# Side-chain substitutions in a nanobody designed against a BrnT family toxin

The target was a BrnT family toxin, the toxic component of a bacterial toxin–antitoxin pair. The site comprised a largely hydrophobic patch of β-strands, bordered by part of a helix and by loops rich in charged residues.

Target sequence: MKILAKPIAFEWDKGNINKNLTKHNVTDKEAEEVFGNKPLKIFEDIKHSEEEQRFVAYGKTDSKRSLVIVFTLRKEKIRVISARNQSKKERREYEKQIKTNTKV

Starting nanobody (VHH) sequence: QVQLVESGGGVVQPGRSLRLSCAASGFTSTTLRMGWYRQAPGKQRELVAYILPKGGSPRYADSVKGRFTISRDNSKNTMYLQMNSLKPEDTAVYYCARLVLGDFLYYYWGQGTQVTVSS

In silico complex, binder last:
Amino acid sequence: MKILAKPIAFEWDKGNINKNLTKHNVTDKEAEEVFGNKPLKIFEDIKHSEEEQRFVAYGKTDSKRSLVIVFTLRKEKIRVISARNQSKKERREYEKQIKTNTKV
Amino acid sequence: QVQLVESGGGVVQPGRSLRLSCAASGFTSTTLRMGWYRQAPGKQRELVAYILPKGGSPRYADSVKGRFTISRDNSKNTMYLQMNSLKPEDTAVYYCARLVLGDFLYYYWGQGTQVTVSS
């Protein structure tokens, strides 16, 4: 039996479109790029998952801009809640985790 | 190779129950979410229920709350959907799905199992 992996799609509407460009100088396209580039690290945001599960993604845009993205999943689509630059501390932690490749 | 295999579908009368199973194999990357979706003919696929691999309460679509229960047996890498008090509007192909983080973020889908509720 063959299974198909599908690229995940995004949900943009009036509630979140261009929000991060205004707040953090991050375009919606840059936020999407993080999910298509490697390495990509994703963690559950337990603290903010009261009503709806939230995730935090760490990664890079096509231009190598290091971002942190808070998102949720709605109807199998990514809904970006927040997208901003990684802090210096966050970037150090992100780079530490990508260096710990699992090798046997 | 990764596999998701649904089973347990069938034809039942309204008010009866079915239990769907989704066996997973070959996954070596982190699973962030697993769940059940359904698609009736001519309609968009919709989320039915999801569960987190490590914690958190299961979540359900409003249309199935109180009737359906999602669960997982980690030792068998199998996810279940207990469907009670079935209604004709529950008729659909039911898919299990996983959101997986490897080098990239992917949704993996099973091939589906038909559930038909009719008198």

All structures and outcomes described here were model predictions, untested by experiment. Residues are numbered sequentially along each chain, without an antibody numbering scheme. Each variant was made from, and compared with, the best design so far, termed the incumbent. All substitutions were in the binder, and they were carried forward only where stated.

## CDR1 and the surrounding loop contacts

The CDR1 substitution L32Y ranked lower than the starting design. Leu32 had rested against the target's strand residues Ile42 and Phe55, whereas the tyrosine variant could not be placed reliably. A larger ring with a polar tip may have suited this hydrophobic surface poorly.

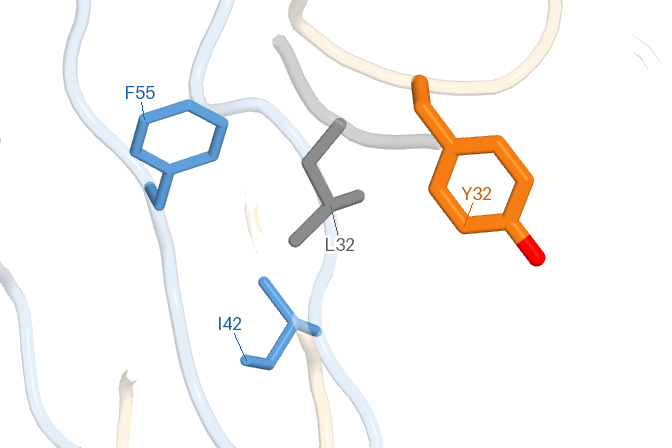
L32Y overlaid on the earlier pose near target Ile42 and Phe55, with the old side chain in gray, the new one in orange and target residues in blue. The close-ups each come from a single predicted structure, whose polar contacts are dashed; only those that persist from model to model count as bonds in the text.

Combining R59F in CDR2 with L101D in CDR3 was predicted to diminish binding. Arg59 had donated hydrogen bonds to the backbone of target Ser49, Glu50 and Glu51, which a phenylalanine side chain cannot do. Aspartate introduced charge where Leu101 had covered target Leu40, Lys41 and Ile42. No dependable pose emerged, and either change could have been responsible.

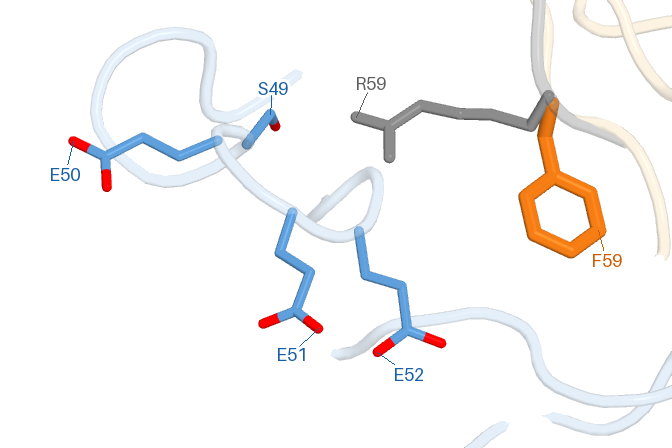
R59F superimposed on the earlier pose, beside target Ser49 to Glu52.

R33M, in CDR1, was computed to be unfavorable. Arg33 had hydrogen-bonded to target Gln53 and leaned on Leu73. Methionine offered a long chain without the donor group, so an uncompensated loss of that bond was a possible cause, although the variant's placement was uncertain.

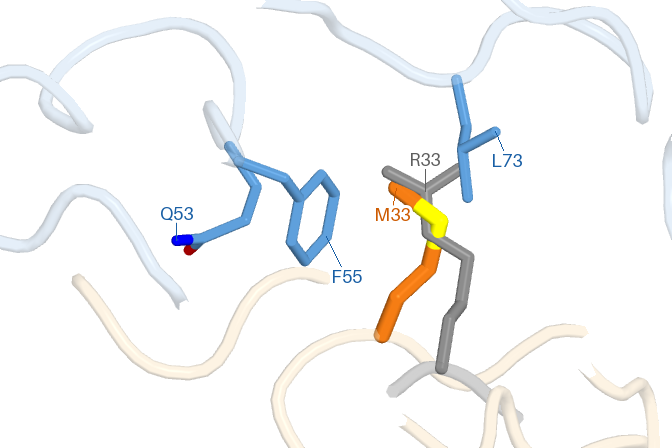
R33M with target Gln53, Phe55 and Leu73.

## CDR3 and the hydrophobic patch

Predicted binding was reduced by L105Y in CDR3. Leu105 had nestled among target Ile8, Phe35 and Ile42, all of them nonpolar. The variant gave no trustworthy pose, suggesting that this cluster did not readily accommodate a long, rigid phenol.

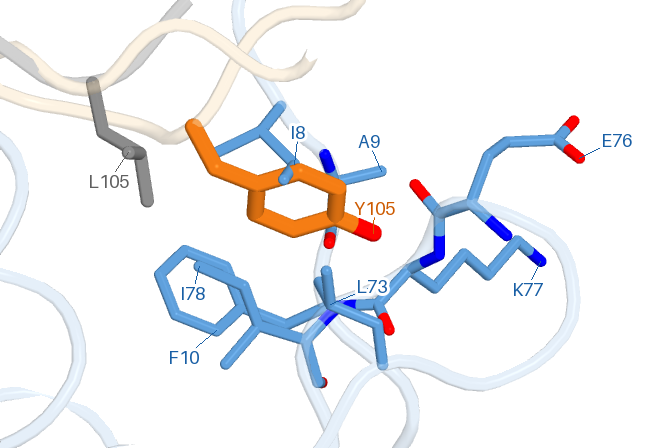
L105Y laid onto the earlier pose, with target residues including Ile8, Leu73 and Ile78.

The variant carrying Y50L in CDR2 and Y107L in CDR3 ranked lower. Tyr50 had only grazed target Gln53, while Tyr107 had contacted target Ile8 and Glu76 and formed a main-chain hydrogen bond with Lys6. Position 107 thus seemed to have more to lose, but the substitutions were not separated and the new geometry was unresolved.

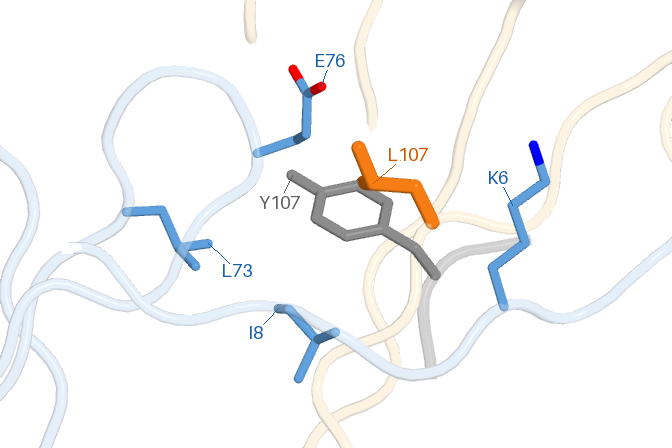
Y107L overlaid on the earlier pose, among target Lys6, Ile8, Leu73 and Glu76.

Together, the CDR3 substitutions L99I and L105I were predicted to destabilize the complex. Leu99 had lain against target Leu73, and Leu105 against Ile8, Phe35 and Ile42; neither isoleucine could be located with confidence. Because isoleucine preserves size and hydrophobicity but branches nearer the backbone, shape probably mattered at one or both positions.

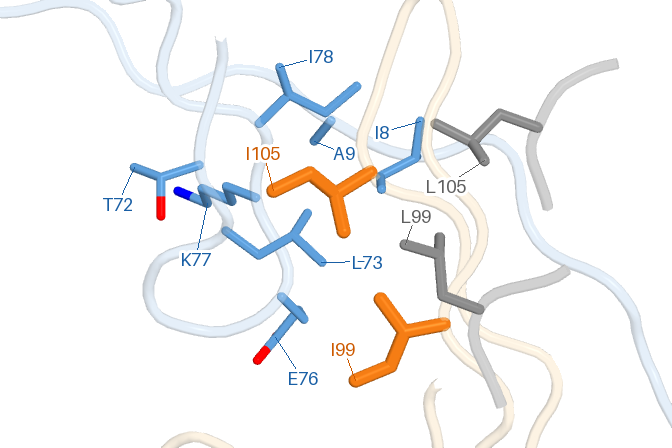
L99I and L105I on the earlier pose, with target residues including Ile8, Leu73 and Ile78.

Y107H alone, in CDR3, was predicted to diminish binding. No reliable arrangement replaced the tyrosine's contacts with target Lys6, Ile8 and Glu76. Histidine, like leucine, could in principle have kept the main-chain bond, so the broader tyrosine ring or its hydroxyl may have been what was missed.

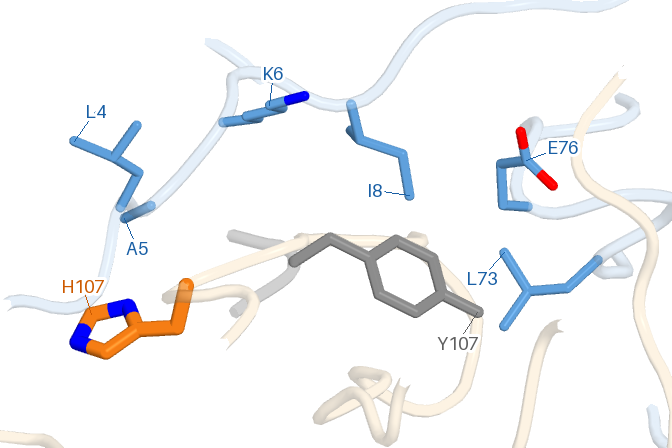
Y107H superimposed on the earlier pose, near target Lys6, Ile8 and Glu76.

Pairing L52E in CDR2 with L105W in CDR3 was computed to be unfavorable. Leu52 had contacted target Gln53, next to a run of glutamates that might repel another acid, and tryptophan may have crowded the nonpolar cluster around binder Leu105. With the pose uncertain and both positions altered, neither explanation could be singled out.

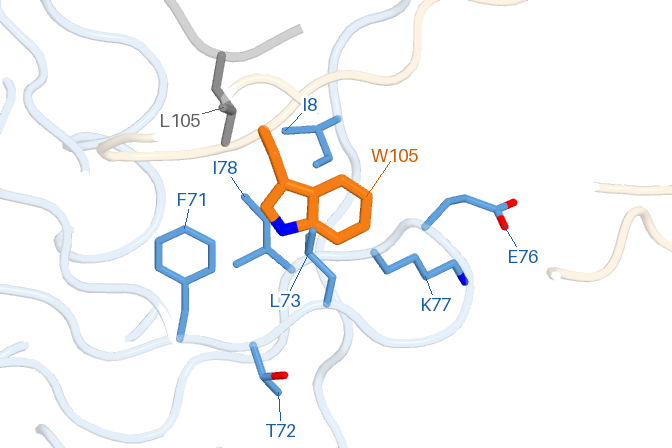
L105W laid onto the earlier pose, near target Ile8, Phe71, Leu73 and Ile78.

The CDR3 substitution Y106Q ranked higher, and this variant replaced the starting design as the incumbent. Tyr106 had brushed target Lys6, and Gln106 made similarly marginal contact with Ala5. A flexible polar side chain may have suited this peripheral position, but the contacts did not explain the gain.

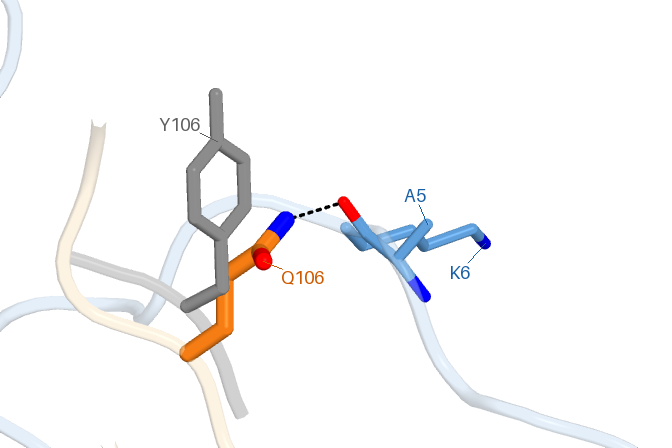
Y106Q beside target Ala5 and Lys6.

## CDR1 against the strands

L32S, in CDR1, was predicted to destabilize the complex severely. In the incumbent, Leu32 contacted target Ile42 and Phe55, and its backbone hydrogen-bonded to Gln53. The serine variant had no well-defined pose, plausibly because a small polar residue could not cover those nonpolar side chains.

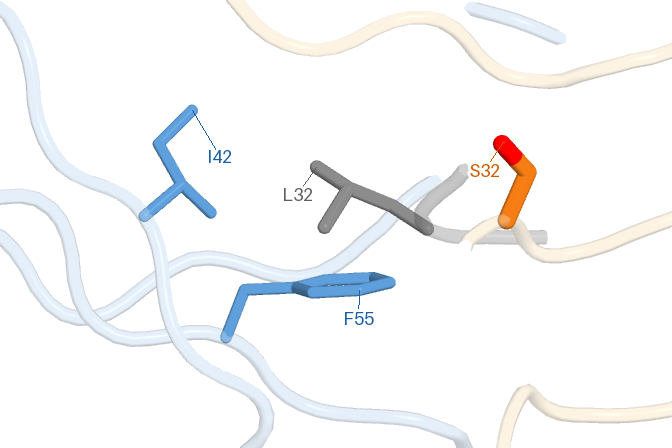
L32S overlaid on the earlier pose, facing target Ile42 and Phe55.

With L32I at the same position, predicted binding was greatly reduced. Isoleucine retained the hydrophobicity that leucine had presented to target Ile42 and Phe55, yet the binder could no longer be positioned reliably. This pointed to a preference for leucine's particular shape, or to poor tolerance of β-branching.

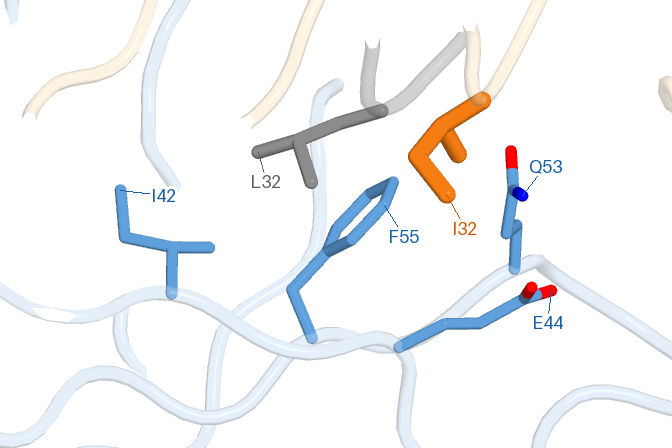
L32I with target Ile42, Glu44, Gln53 and Phe55.

A variant joining L32Y in CDR1 to Y107P in CDR3 ranked far lower. It removed both the leucine facing target Ile42 and Phe55 and the ring facing Ile8 and Glu76, leaving no credible pose. L32Y had already been unfavorable alone; proline, which restricts the backbone and lacks an amide hydrogen, may also have distorted CDR3.

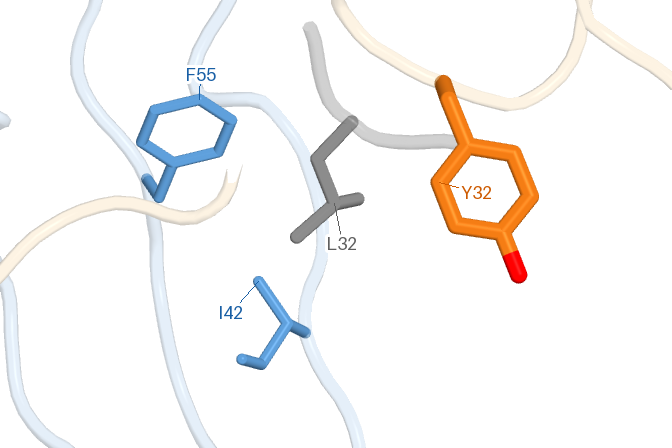
L32Y from the double variant, laid onto the earlier pose near target Ile42 and Phe55.

R33L in CDR1, together with G55S in CDR2, was predicted to boost binding, and both joined Y106Q in the incumbent. Leu33 gave up the arginine's hydrogen bond to target Gln53 and only skimmed Leu73. However, Ser55 hydrogen-bonded to target Glu44, where glycine had made no persistent contact, and binder Leu52 gained contact with target Phe55. The pairing of hydroxyl and carboxylate may have offset the loss at position 33, though neither substitution was examined alone.

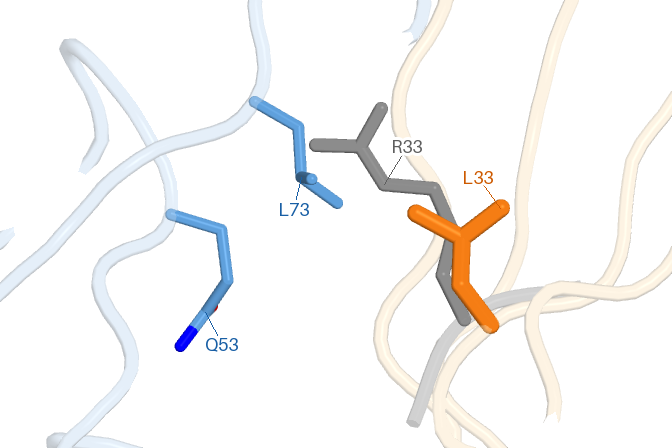
R33L beside target Gln53 and Leu73.

## CDR2 and the edges of the site

The combination of L32F in CDR1 and S55P in CDR2 was computed to be strongly unfavorable. Phenylalanine added bulk where Leu32 had met target Ile42, and proline removed the hydroxyl that had bonded to target Glu44 while stiffening the loop. The binder's placement became uncertain, and the loss could not be apportioned.

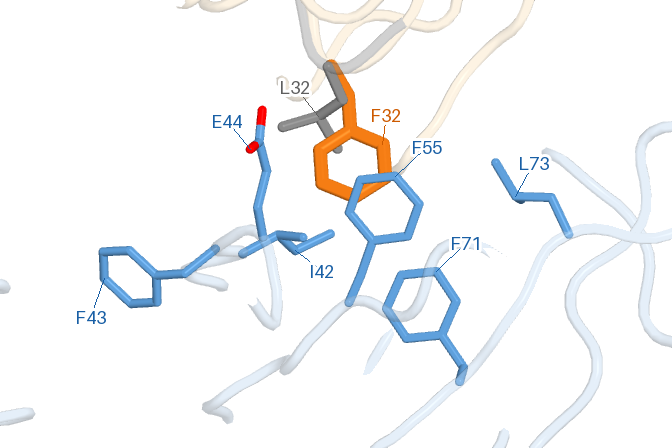
L32F superimposed on the earlier pose, with target residues including Ile42, Phe55 and Phe71.

Predicted binding was sharply reduced by L52G in CDR2 with the reversion Q106Y in CDR3. Leu52 had spanned target Glu44, Gln53 and Phe55, whereas glycine scarcely reached the first two. Position 106 contacted target Ala5 with either side chain. The binder shifted, bringing its Leu33 against target Gln53, but its Tyr37 parted from target Glu76, its Asp103 from target Lys38, and its Leu105 lost a main-chain hydrogen bond to target Ile8. Leu52 may have helped to seat the binder, although the reversion could also have contributed.

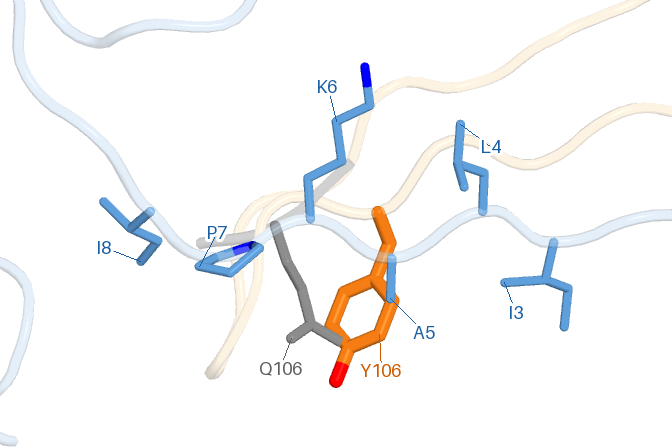
Q106Y alongside the target segment from Ile3 to Ile8.

D103N and Q106Y, both in CDR3, were together predicted to destabilize the complex. Asp103 had formed a salt bridge with target Lys38; neutral asparagine made only glancing contact with Lys38 and Ile8, while Tyr106 stayed against target Ala5. As the pose moved, binder Val2 and Leu4 met target Met1, and binder Leu32 met Phe55. In exchange, binder Tyr37, Leu52 and Leu101 lost target Glu76, Phe55 and Leu40, respectively. The missing charge pair was a plausible cause, but its effect could not be separated from the reversion's.

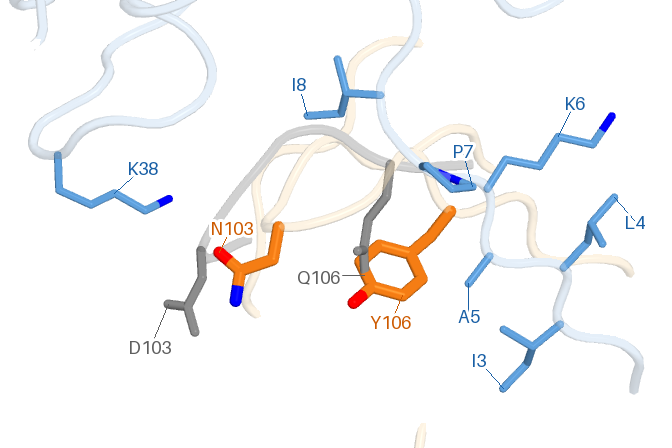
D103N and Q106Y with target Lys38 and the segment from Ile3 to Ile8.

The single CDR2 substitution K54D ranked far lower than the incumbent. Lys54 had only lightly touched target Glu44, and Asp54 made no lasting contact. The neighboring hydrogen bond from binder Ser55 to Glu44 disappeared, and new contacts of binder Tyr50 with target Gln53 and binder Leu105 with target Phe35 did not compensate. Reversing the charge probably made the loop less compatible with this acidic surface, showing how a residue with little direct contact might still matter.

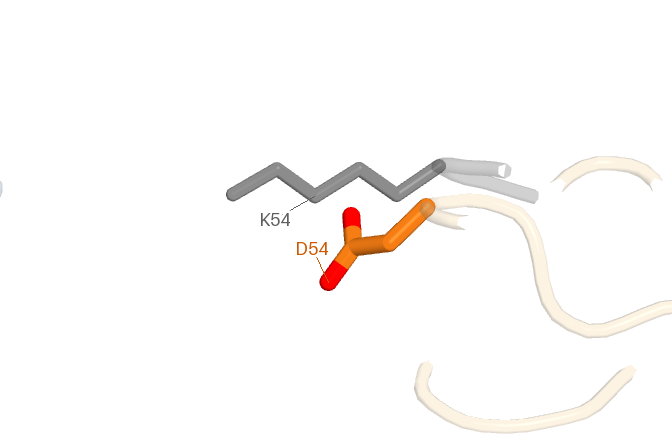
K54D with the old binder laid onto the new pose and no target residue near enough to be drawn.

P53A and S57R, both in CDR2, were together predicted to stabilize the complex and were carried into the incumbent. Neither original residue had made steady contact. Ala53 now grazed target Glu44, Arg57 lay against target Ile46, and the backbones of binder Lys54 and Ser55 gained hydrogen bonds to Glu44. Removing proline may have let the loop turn its amides toward the carboxylate, while arginine's long chain offered extra reach, but the individual contributions were unknown.

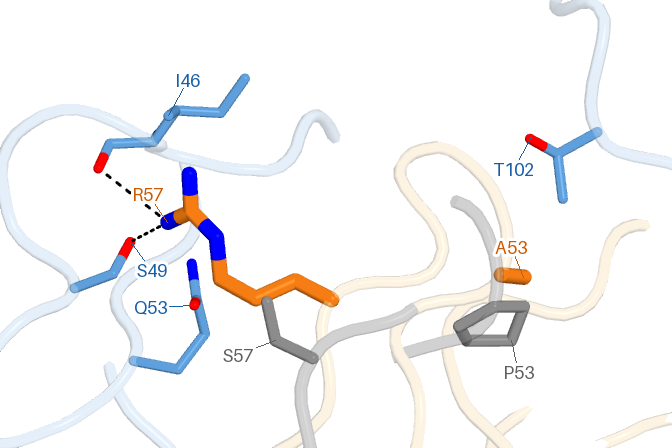
P53A and S57R, with target residues including Ile46, Ser49 and Gln53.

## The interface as a whole

The best design carried R33L, P53A, G55S, S57R and Y106Q. It ranked far higher than the starting nanobody, and its interface was predicted with confidence.

Final sequence: QVQLVESGGGVVQPGRSLRLSCAASGFTSTTLLMGWYRQAPGKQRELVAYILAKSGRPRYADSVKGRFTISRDNSKNTMYLQMNSLKPEDTAVYYCARLVLGDFLQYYWGQGTQVTVSS

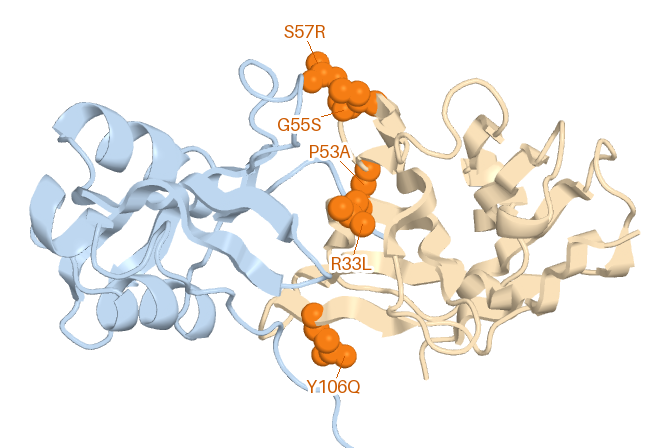
The final complex, with the target in pale blue, the binder in pale orange and the side chains that differ from the start as orange spheres.

The predictions favored a binder that covered the hydrophobic patch with leucines: Leu32 on target Ile42, Leu99 on Leu73, Leu101 on Leu40 and Ile42, and Leu105 on Ile8, Ile42 and Ile78. The evidence was clearest at position 32, where smaller, aromatic and β-branched replacements each ranked lower alone. Tyrosine was preferred at binder position 107, against target Ile8 and Glu76. The framework residues Tyr37, Arg45 and Trp109 also engaged Glu76 but were never varied.

Around this core, the predictions favored a CDR2 that offered backbone amides and the Ser55 hydroxyl to target Glu44, with Leu52 beside them and basic residues at positions 54, 57 and 59. In CDR3, they favored glutamine over tyrosine at 106 and an acid at 103 opposite target Lys38. Apart from positions 54 and 106, these outer preferences rested on paired substitutions. The changes computed to be best avoided were replacement of Leu32, aromatic bulk at 105, smaller residues at 107, and negative charge at 54 near the target's Glu44.